# Reading a helical binder against a DUF177 domain-containing protein

The most distinctive feature of this site is a glutamate on a target helix, with a second glutamate beside it, another on a neighboring strand, and greasy side chains one turn further along. A binder here has to answer negative charge and oily surface at once. The target is the DUF177 domain-containing protein from *Boudabousia liubingyangii*, and the binder is a 70-residue minibinder. The structures are computer models, and every effect on binding reported here is likewise a calculated judgment of the interface, not a laboratory result.

Target sequence: MLIPIAQILREPQVPHDLELDLDVTEDWRTEYAHFVPGIYPLDLTVTASDGGVLVHAQTELDYQAECSRCVTEFEVPVEIELSEYYTTEARVAAALEEGDEDAENWPTHNGESFDLLPRLREEAILALPLLPLCEPDCEGLCADCGEPYRDLPEDHEHEVLDPRMAALKDFFKDSES

Starting binder, the first baseline: NRERRRLEQIRDALKRFITNVKRLIRLYKRRASRARNAEKHQRDKATIKKLKELLKAAEEMLAEVEKRLQ

Folding the sequences together gives this model.
């Protein structure tokens, strides 16, 4: 997703607002969650500063996930906000010569454009929860019948266990014997 | 048998978790190396440390489960 900046670079410290279409593809995912593929509105502000560009991107994406406690599939929106500085190859080279090893990971522009997509996709993936929950206080599954507790009558008498924690605890018990 | 099926389920869940955590560590490291805000840098460093601890624990559990499946 190449953003042209040649004209922006001629206007230092002037913010340029862009409204773009973001194409989310199948690879916007973790092991437990994925963004719903499709076209999303993206708000972008680009400001030239010190030969680089300050970039602020904002969008709201839908993701689908499997709940870590009750295994129910769900879909929710999440807000994605990126703040990034795209510098020059010359500044990266100078920083590396000074021993700043982090500079090899700094994003750059070529005076004509920069690619927003790699940084925005990474930010989106990092916004996904490590262990998704369909709701913040999900009770999980009944260990005896395998049904979510929310679907069971209140007189259903079983211990409430997180299925993933229960499996780990059972493993540790078996390992000690 | 039932015990072997349970161990295979645990093995598969651990492999999936380990794969996810390894990728997140790489992504957090890359973001931390770009940080121009000291607070964001410190948060990402703390997250990396926690993920490395989880990874080590999960890898030890996987090794034990795989040993029992042999």
């Amino acid at each position: 997703m190449l953003i042209p900046i040649a004209q922006i670079l001629r206007e230092p410290q002037v913010p340029h607002d862009l409204e773009l279409d973001l194409d989310v593809t199948e690879d916007w995912r973790t092991e437990y969650a994925h963004f719903v593929p499709g076209i999303y509105p993206l708000d972008l502000t680009v400001t030239a500063s010190d030969g680089g560009v300050l970039v602020h991107a904002q969008t709201e994406l839908d993701y689908q996930a499997e709940c870590s406690r009750c295994v129910t599939e769900f879909e929710v929106p999440v807000e994605i906000e990126l703040s990034e500085y795209y510098t020059t190859e010359a500044r990266v080279a100078a920083a590396l010569e000074e021993g700043d090893e982090d500079a090899e990971n700094w994003p750059t522009h070529n005076g004509e454009s920069f690619d927003l997509l790699p940084r925005l996709r990474e930010e989106a993936i990092l916004a996904l929860p490590l262990l998704p929950l369909c709701e913040p206080d999900c009770e999980g599954l009944c260990a005896d019948c395998g049904e979510p507790y929310r679907d069971l009558p209140e007189d259903h008498e079983h211990e409430v266990l997180d299925p993933r924690m229960a499996a780990l605890k059972d493993f540790f018990k078996d390992s000690e014997s | 048998n039932r015990e072997r099926r349970r161990l295979e389920q645990i093995r598969d869940a651990l492999k999936r978790f380990i794969t996810n955590v390894k990728r997140l560590i790489r992504l957090y490291k890359r973001r931390a190396s770009r940080a121009r805000n000291a607070e964001k840098h410190q948060r990402d460093k703390a997250t990396i440390k926690k993920l490395k601890e989880l990874l080590k624990a999960a890898e030890e559990m996987l090794a034990e489960v795989e040993k029992r499946l042999q």

That central glutamate is the target's Glu122. Its neighbors include Glu123, Glu84 on the strand, and the hydrophobic Ile125, Leu126 and Leu130. In the starting model, the binder's helix 1 supplied most of the contacts, while helix 2 added a few near the target's Phe171.

## The Leu126 surface and the second helix

Trial 1 was L27Y. Binder Leu27, on helix 1, packed against the target's Glu122 and Leu126. The substitution ranked far lower than the baseline, which stayed unchanged. The model no longer settled on a trustworthy placement, so no new contacts could be read. Tyrosine's extra bulk and polar hydroxyl probably suited this spot poorly.

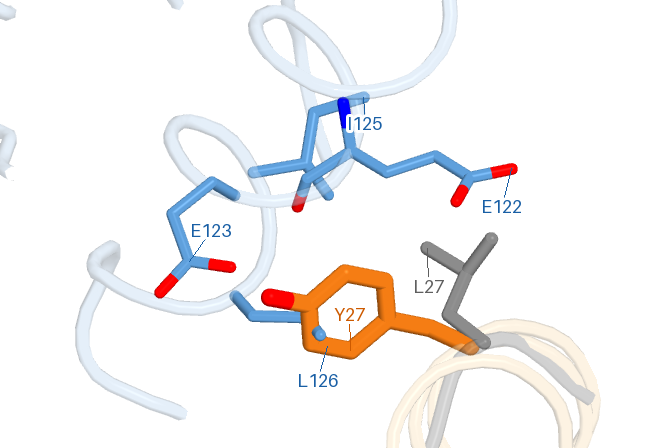
L27Y, with the old side chain in gray, the new one in orange and the target's Glu122, Glu123, Ile125 and Leu126 in blue, the variant laid onto the earlier pose. The close-ups each come from a single predicted structure, whose polar contacts are dashed; only those that persist from model to model count as bonds in the text.

Trial 2 was E64R, on helix 2, where binder Glu64 had no steady contact with the target. The predicted effect was close to neutral, and the baseline was kept. Arg64 found no steady partner either, which probably explains the small effect. Elsewhere, binder Phe17 moved from the target's Tyr32 to Phe172, and binder Ala57 met Phe171.

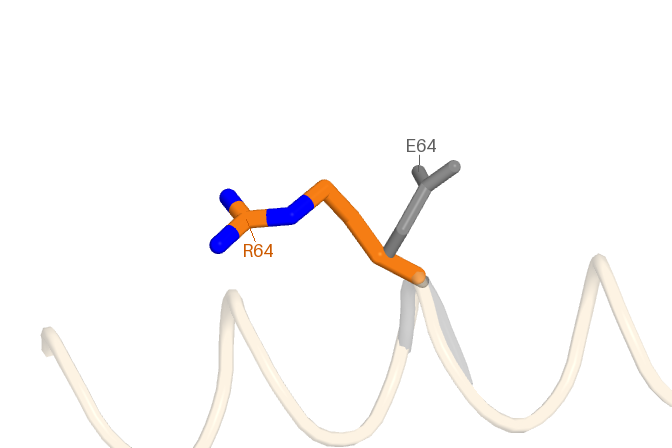
E64R, with the old binder laid onto the new pose and no target residue close enough to be drawn.

## The acidic patch and Tyr85

Trial 3 combined R31G/R34K/R68K. Binder Arg31 formed a salt bridge with the target's Glu123 and packed on Leu126. Arg34 bridged Glu84 and Glu122 and lay against Asn105, Pro107 and Arg119, while Arg68 only skimmed Phe171. The trio came out far behind in the prediction, so the baseline stood. Its binding arrangement was too uncertain to interpret. Glycine has no side chain with which to replace Arg31's contacts, but the trial could not separate that loss from the two lysines.

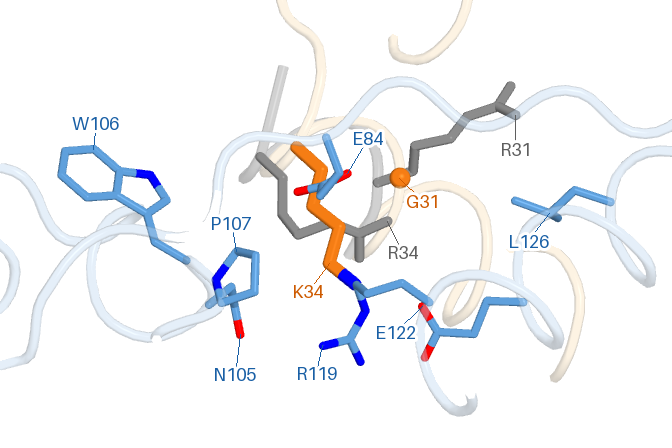
R34K and R31G, the variant laid onto the earlier pose, with the target's Glu84, Asn105, Trp106, Pro107, Arg119, Glu122 and Leu126.

Trial 4 returned to binder Leu27 with L27I, again where the leucine packed on the target's Glu122 and Leu126. It ranked lower, though not drastically, and was not carried forward. Ile27 kept both contacts, and binder Arg34 additionally packed on Glu84. The contact list therefore does not explain the drop; isoleucine's different branching may have fitted less well.

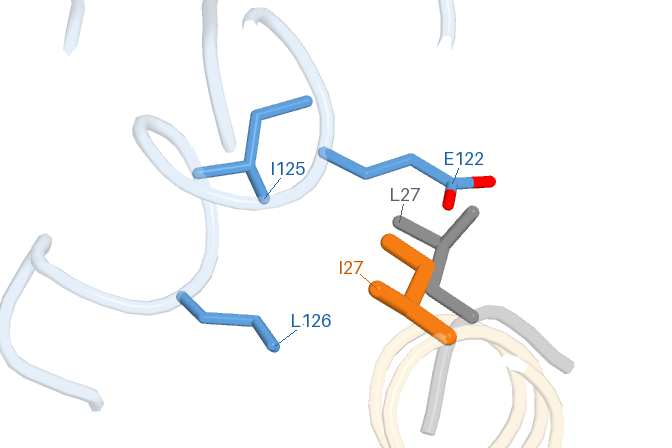
L27I beside the target's Glu122, Ile125 and Leu126.

Trial 5 was R36D, in the loop after helix 1, where binder Arg36 packed on the target's Tyr85. The predicted effect was strongly negative, leaving the baseline in place. Asp36 made no steady contact, probably because its shorter side chain could not cover the tyrosine as arginine had.

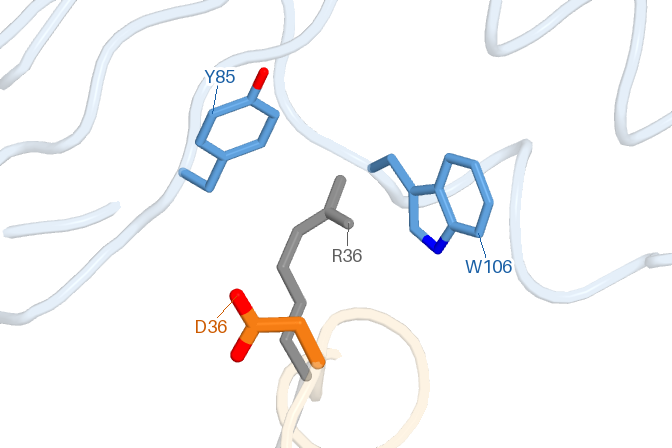
R36D beside the target's Tyr85 and Trp106.

Trial 6 tested R34K by itself. Binder Arg34 still held its salt bridges to the target's Glu84 and Glu122 and its packing on Asn105, Pro107 and Arg119. Ranking far worse, the substitution was dropped. Again no dependable placement emerged. Lysine keeps the positive charge but lacks arginine's broad, flat end group, which may have served several neighbors at once. In this background, the lysine alone was enough for a large predicted loss.

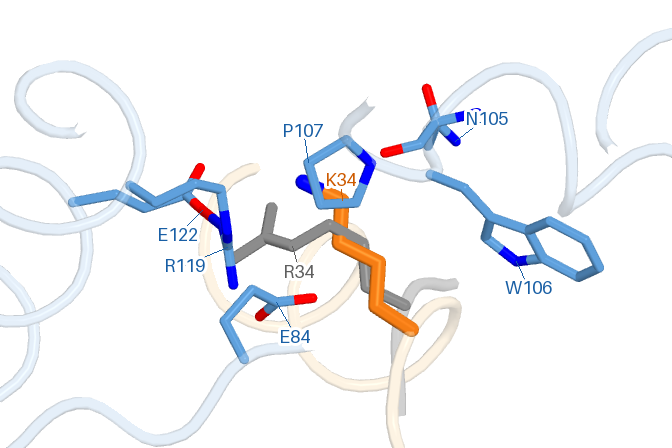
R34K with the target's Glu84, Asn105, Trp106, Pro107, Arg119 and Glu122.

## From Arg164 to the Asn105 pocket

Trial 7 joined A13M/L24V/R30D, all on helix 1. Binder Ala13 lay near the target's Tyr32, Leu24 made only light contact with Leu126 and Leu130, and Arg30 bridged Glu122 despite lying close to the like-charged Arg119. Together they came out behind, and the baseline did not change. Met13 packed on the target's Arg164, Val24 still made only light contact, and Asp30 faced Glu122 with the same negative charge. That repulsion is a plausible cost, but the trial does not isolate it.

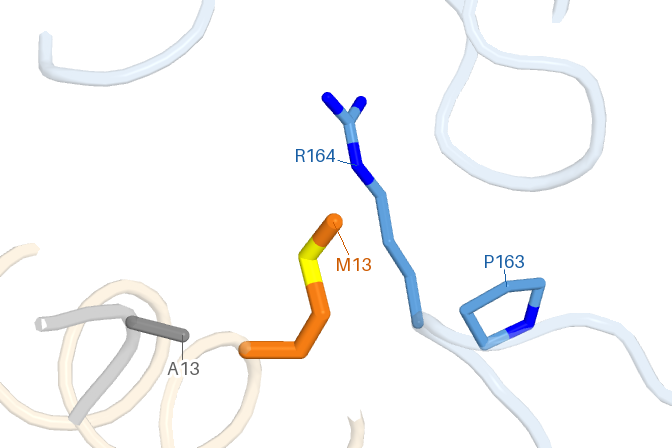
A13M beside the target's Pro163 and Arg164.

Trial 8 brought S33Y/M61L/E64D. Binder Ser33 packed on the target's Asp102 and Asn105, hydrogen-bonded to Asn105, and made a backbone hydrogen bond to Trp106. Met61, on helix 2, packed on Phe171; Glu64 had no steady contact. The set ranked far lower and was set aside. No reliable placement was left to examine. Tyrosine may simply have been too large for serine's place, though the three changes were not tested apart.

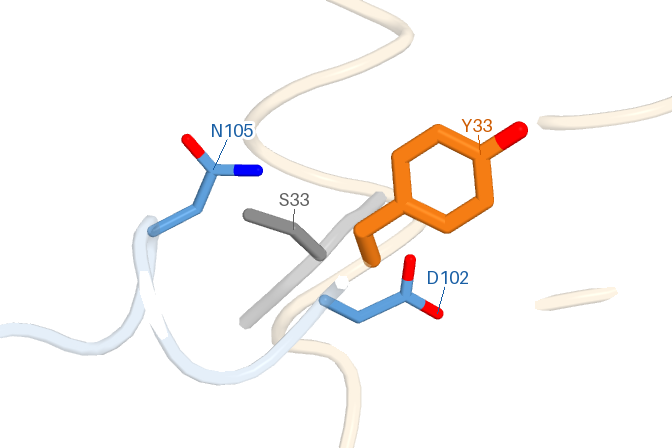
S33Y beside the target's Asp102 and Asn105.

## Tyr32 and the Leu130 loop

Trial 9 was F17L. Binder Phe17, on helix 1, packed on the target's Tyr32 and made a backbone hydrogen bond to it. The predicted effect was negative, so phenylalanine stayed in the baseline. Leu17 made only slight contact with Tyr32, and binder Arg34 gained packing on Glu84. The smaller, non-aromatic side chain probably covered less of the tyrosine.

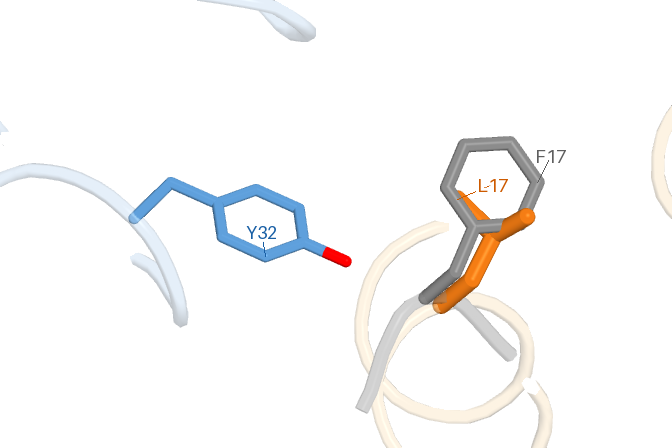
F17L beside the target's Tyr32.

Trial 10 was L24F. Binder Leu24 had only grazed the target's Leu126 and Leu130. This time the substitution ranked better, and L24F entered the baseline. Phe24 packed on Thr30, Leu126 and Leu130, most likely because the larger ring filled more of this hydrophobic surface. Nearby, binder Val21 packed on Leu130, and the side chain of Asn20 hydrogen-bonded to Leu130's backbone.

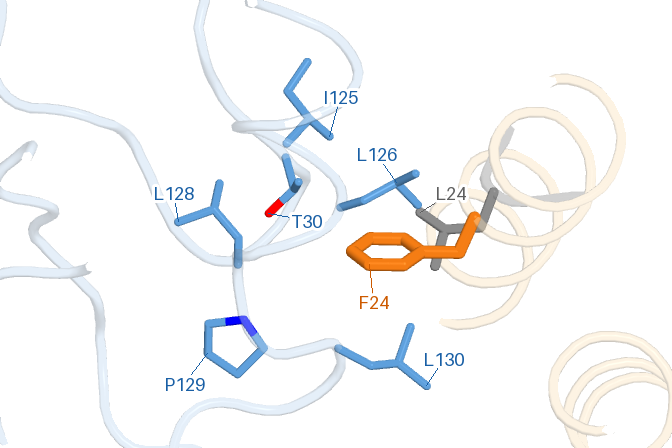
L24F with the target's Thr30, Ile125, Leu126, Leu128, Pro129 and Leu130.

Trial 11 applied F24Y/R30Q/R34K to that new baseline. Binder Phe24 packed on the target's Thr30, Leu126 and Leu130; Arg30 bridged Glu122; Arg34 bridged Glu84 and Glu122. The prediction placed the variant about level, and it was not adopted. The binder shifted on the target. Tyr24 lost Leu126 but hydrogen-bonded through its side chain to the backbone of Leu128, Pro129 and Leu130. Gln30 stayed only loosely near Glu122, while Lys34 kept a bridge to Glu122 but not Glu84. Binder Arg6 gained salt bridges to Asp144 and Glu159. These gains may have offset the losses.

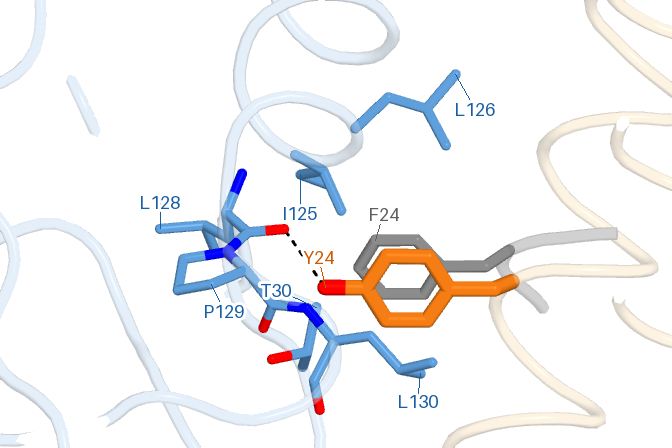
F24Y with the target's Thr30, Ile125, Leu126, Leu128, Pro129 and Leu130.

Trial 12 combined F24R/R36N/R43Y. Binder Phe24 filled the hydrophobic patch just described, Arg36 packed on the target's Tyr85, and Arg43, on helix 2, had no steady contact. The combination came out far behind, and the baseline remained. Arg24 packed on Leu130 and hydrogen-bonded to the backbone of Leu126 and Leu128, but Asn36 lost Tyr85 and Tyr43 gained nothing. Binder Arg16 also lost its salt bridge to Glu31. A charged side chain on an oily patch may have been costly, as may the shorter residue 36; their shares are unknown.

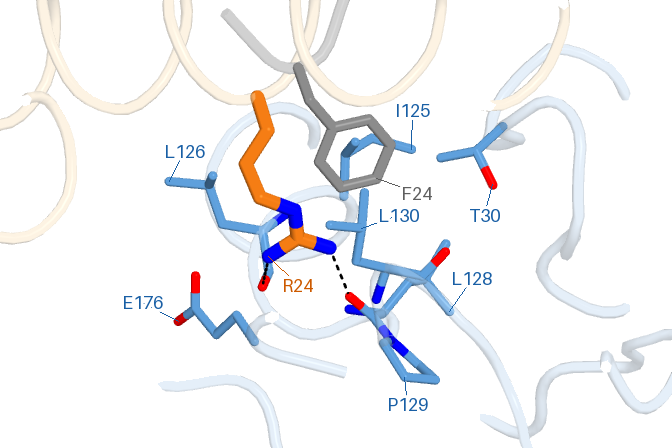
F24R with the target's Thr30, Ile125, Leu126, Leu128, Pro129, Leu130 and Glu176.

## Glu84, Glu31 and the helix ends

Trial 13 was R34D/R43K/L51M. Binder Arg34 bridged the target's Glu84 and Glu122, Arg43 had no steady contact, and Leu51, on helix 2, lay lightly near Leu130. The trio ranked worse, and none of it was kept. Asp34 sat near the like-charged Glu84, Lys43 remained without a partner, and Met51 packed on Leu130. Repulsion at position 34 probably contributed, although the other changes came with it.

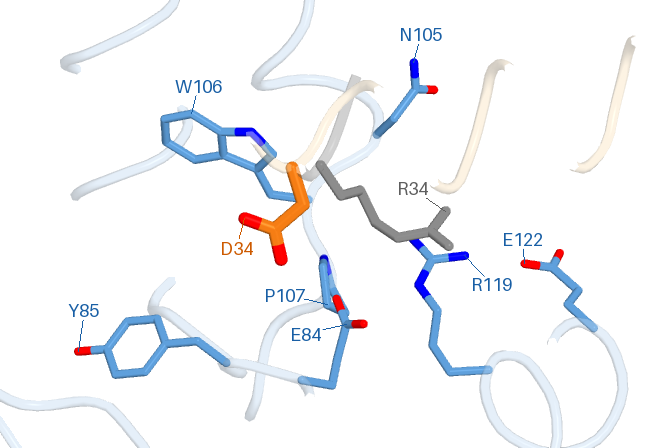
R34D with the target's Glu84, Tyr85, Asn105, Trp106, Pro107, Arg119 and Glu122.

Trial 14 was R2P/F17L/N20D. Binder Arg2 had no steady contact. Phe17 packed on the target's Leu130 and Leu131 and made a backbone hydrogen bond to Tyr32; Asn20 packed on Glu31 and Tyr32, with its side chain bonded to Leu130's backbone. The predicted effect was positive, and all three joined L24F in the baseline. Leu17 now made only light contacts, Asp20 packed on Thr30 and Glu31 and hydrogen-bonded to Glu31's backbone, and binder Ala13 made a backbone hydrogen bond to Tyr32. Pro2 touched nothing steadily. The contacts do not show which change helped, and F17L had ranked lower alone in the earlier background.

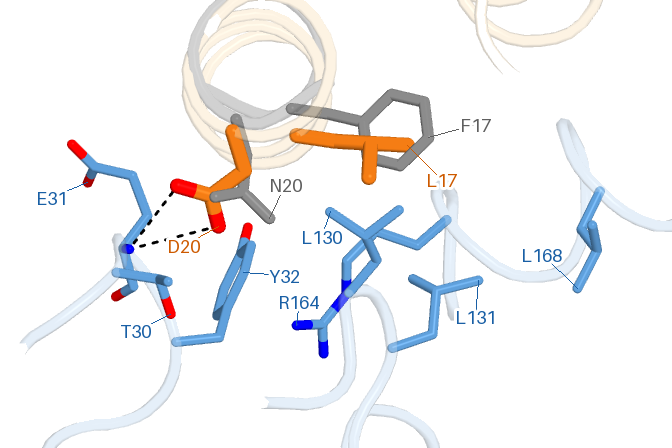
N20D and F17L with the target's Thr30, Glu31, Tyr32, Leu130, Leu131, Arg164 and Leu168.

Trial 15 was R6K/D20A/R34K. Binder Arg6 lay lightly near the target's Ala143 and Leu161, Asp20 hydrogen-bonded to Glu31's backbone, and Arg34 bridged Glu84 and Glu122. The set ranked far lower, so the baseline held. Lys6 gained salt bridges to Asp144 and Glu159, but Ala20 only packed on Glu31 and Tyr32, and Lys34 lost Glu122. Binder Arg16 lost its bridge to Glu31. Alanine's side chain cannot hydrogen-bond, a possible cost alongside the weaker reach of Lys34.

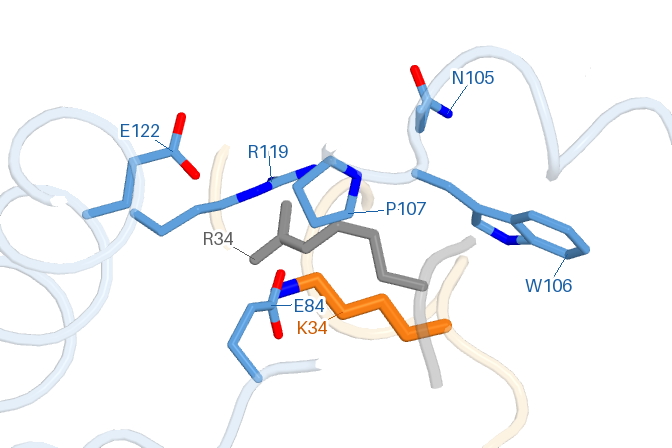
R34K with the target's Glu84, Asn105, Trp106, Pro107, Arg119 and Glu122.

Trial 16 was I48V, on helix 2, where binder Ile48 had no steady contact with the target. It made almost no difference to the prediction, and the baseline kept isoleucine. Val48 touched nothing steadily either, as might be expected of a modest size change away from the interface.

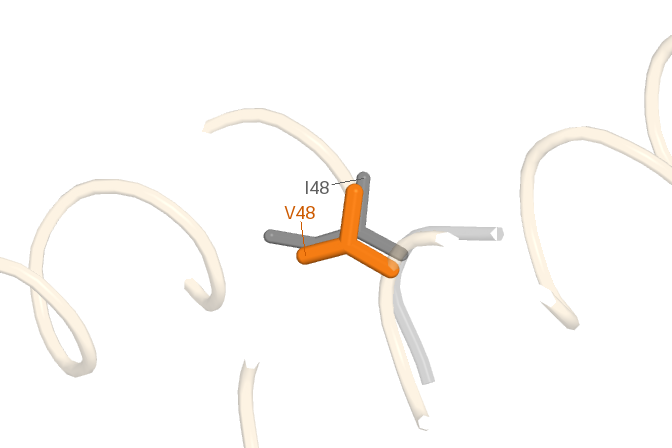
I48V, with no target residue close enough to be drawn.

Trial 17 was D20P/S33H/R34P. Binder Asp20 bonded to the backbone of the target's Glu31, Ser33 sat against Asp102 and Asn105, and Arg34 bridged Glu84 and Glu122. The predicted effect was strongly negative, and the baseline was retained. Pro20 packed on Glu31 and Leu130, His33 held no steady contact, and Pro34 packed on Tyr85, which binder Arg36 no longer covered. Proline tends to disrupt helices, so two within helix 1 may well have disturbed it, though His33 could also have contributed.

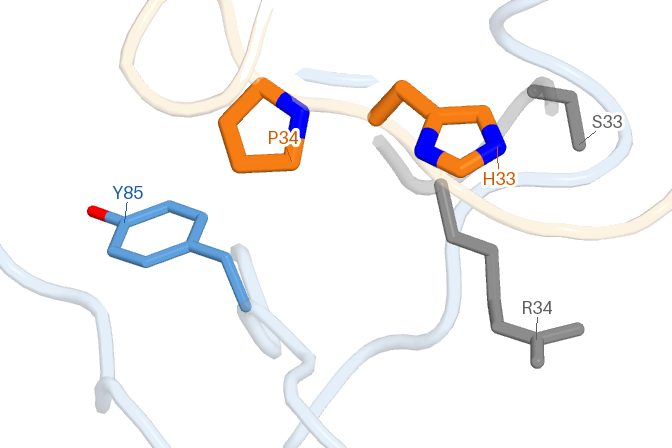
R34P and S33H, with the old binder laid onto the new pose and the target's Tyr85 drawn.

The best design overall was therefore the baseline from trial 14, carrying R2P/F17L/N20D/L24F. It ranked far better than the starting binder in the prediction.

Final binder: NPERRRLEQIRDALKRLITDVKRFIRLYKRRASRARNAEKHQRDKATIKKLKELLKAAEEMLAEVEKRLQ

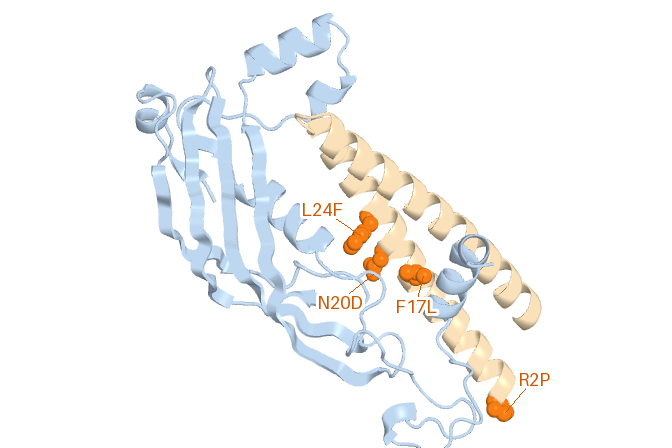
The whole final complex, with the target in pale blue, the binder in pale orange and the side chains that differ from the start as orange spheres.

## What this target wants from a binder

The predictions favored a helix that presents hydrophobic and positively charged side chains side by side. At binder position 24, a large aromatic suited the target's Thr30, Leu126 and Leu130: phenylalanine outranked leucine in a direct test, and tyrosine held level within a combination. At 27, leucine was preferred to both tyrosine and isoleucine.

Arginine was the favored residue at 34, facing Glu84 and Glu122. Lysine alone cost much in the starting background, although one combination containing it stayed level. Arginine at 36 was also favored, to cover Tyr85. Arg30 and Arg31 matched Glu122 and Glu123, but their replacements were tested only in company. Small, polar Ser33 suited the Asn105 pocket; the evidence against tyrosine and histidine there also comes from combinations.

Asp20 belonged to the best design, but its own share is unproven, and the verdict on residue 17 depended on its surroundings. The predictions advise against acidic side chains facing Glu84 or Glu122, a short residue at 36, and proline within helix 1, with the first and last of these cautions resting on combined changes. Positions 48 and 64 tolerated the single substitutions tried, so they offer more freedom than the contact face of helix 1.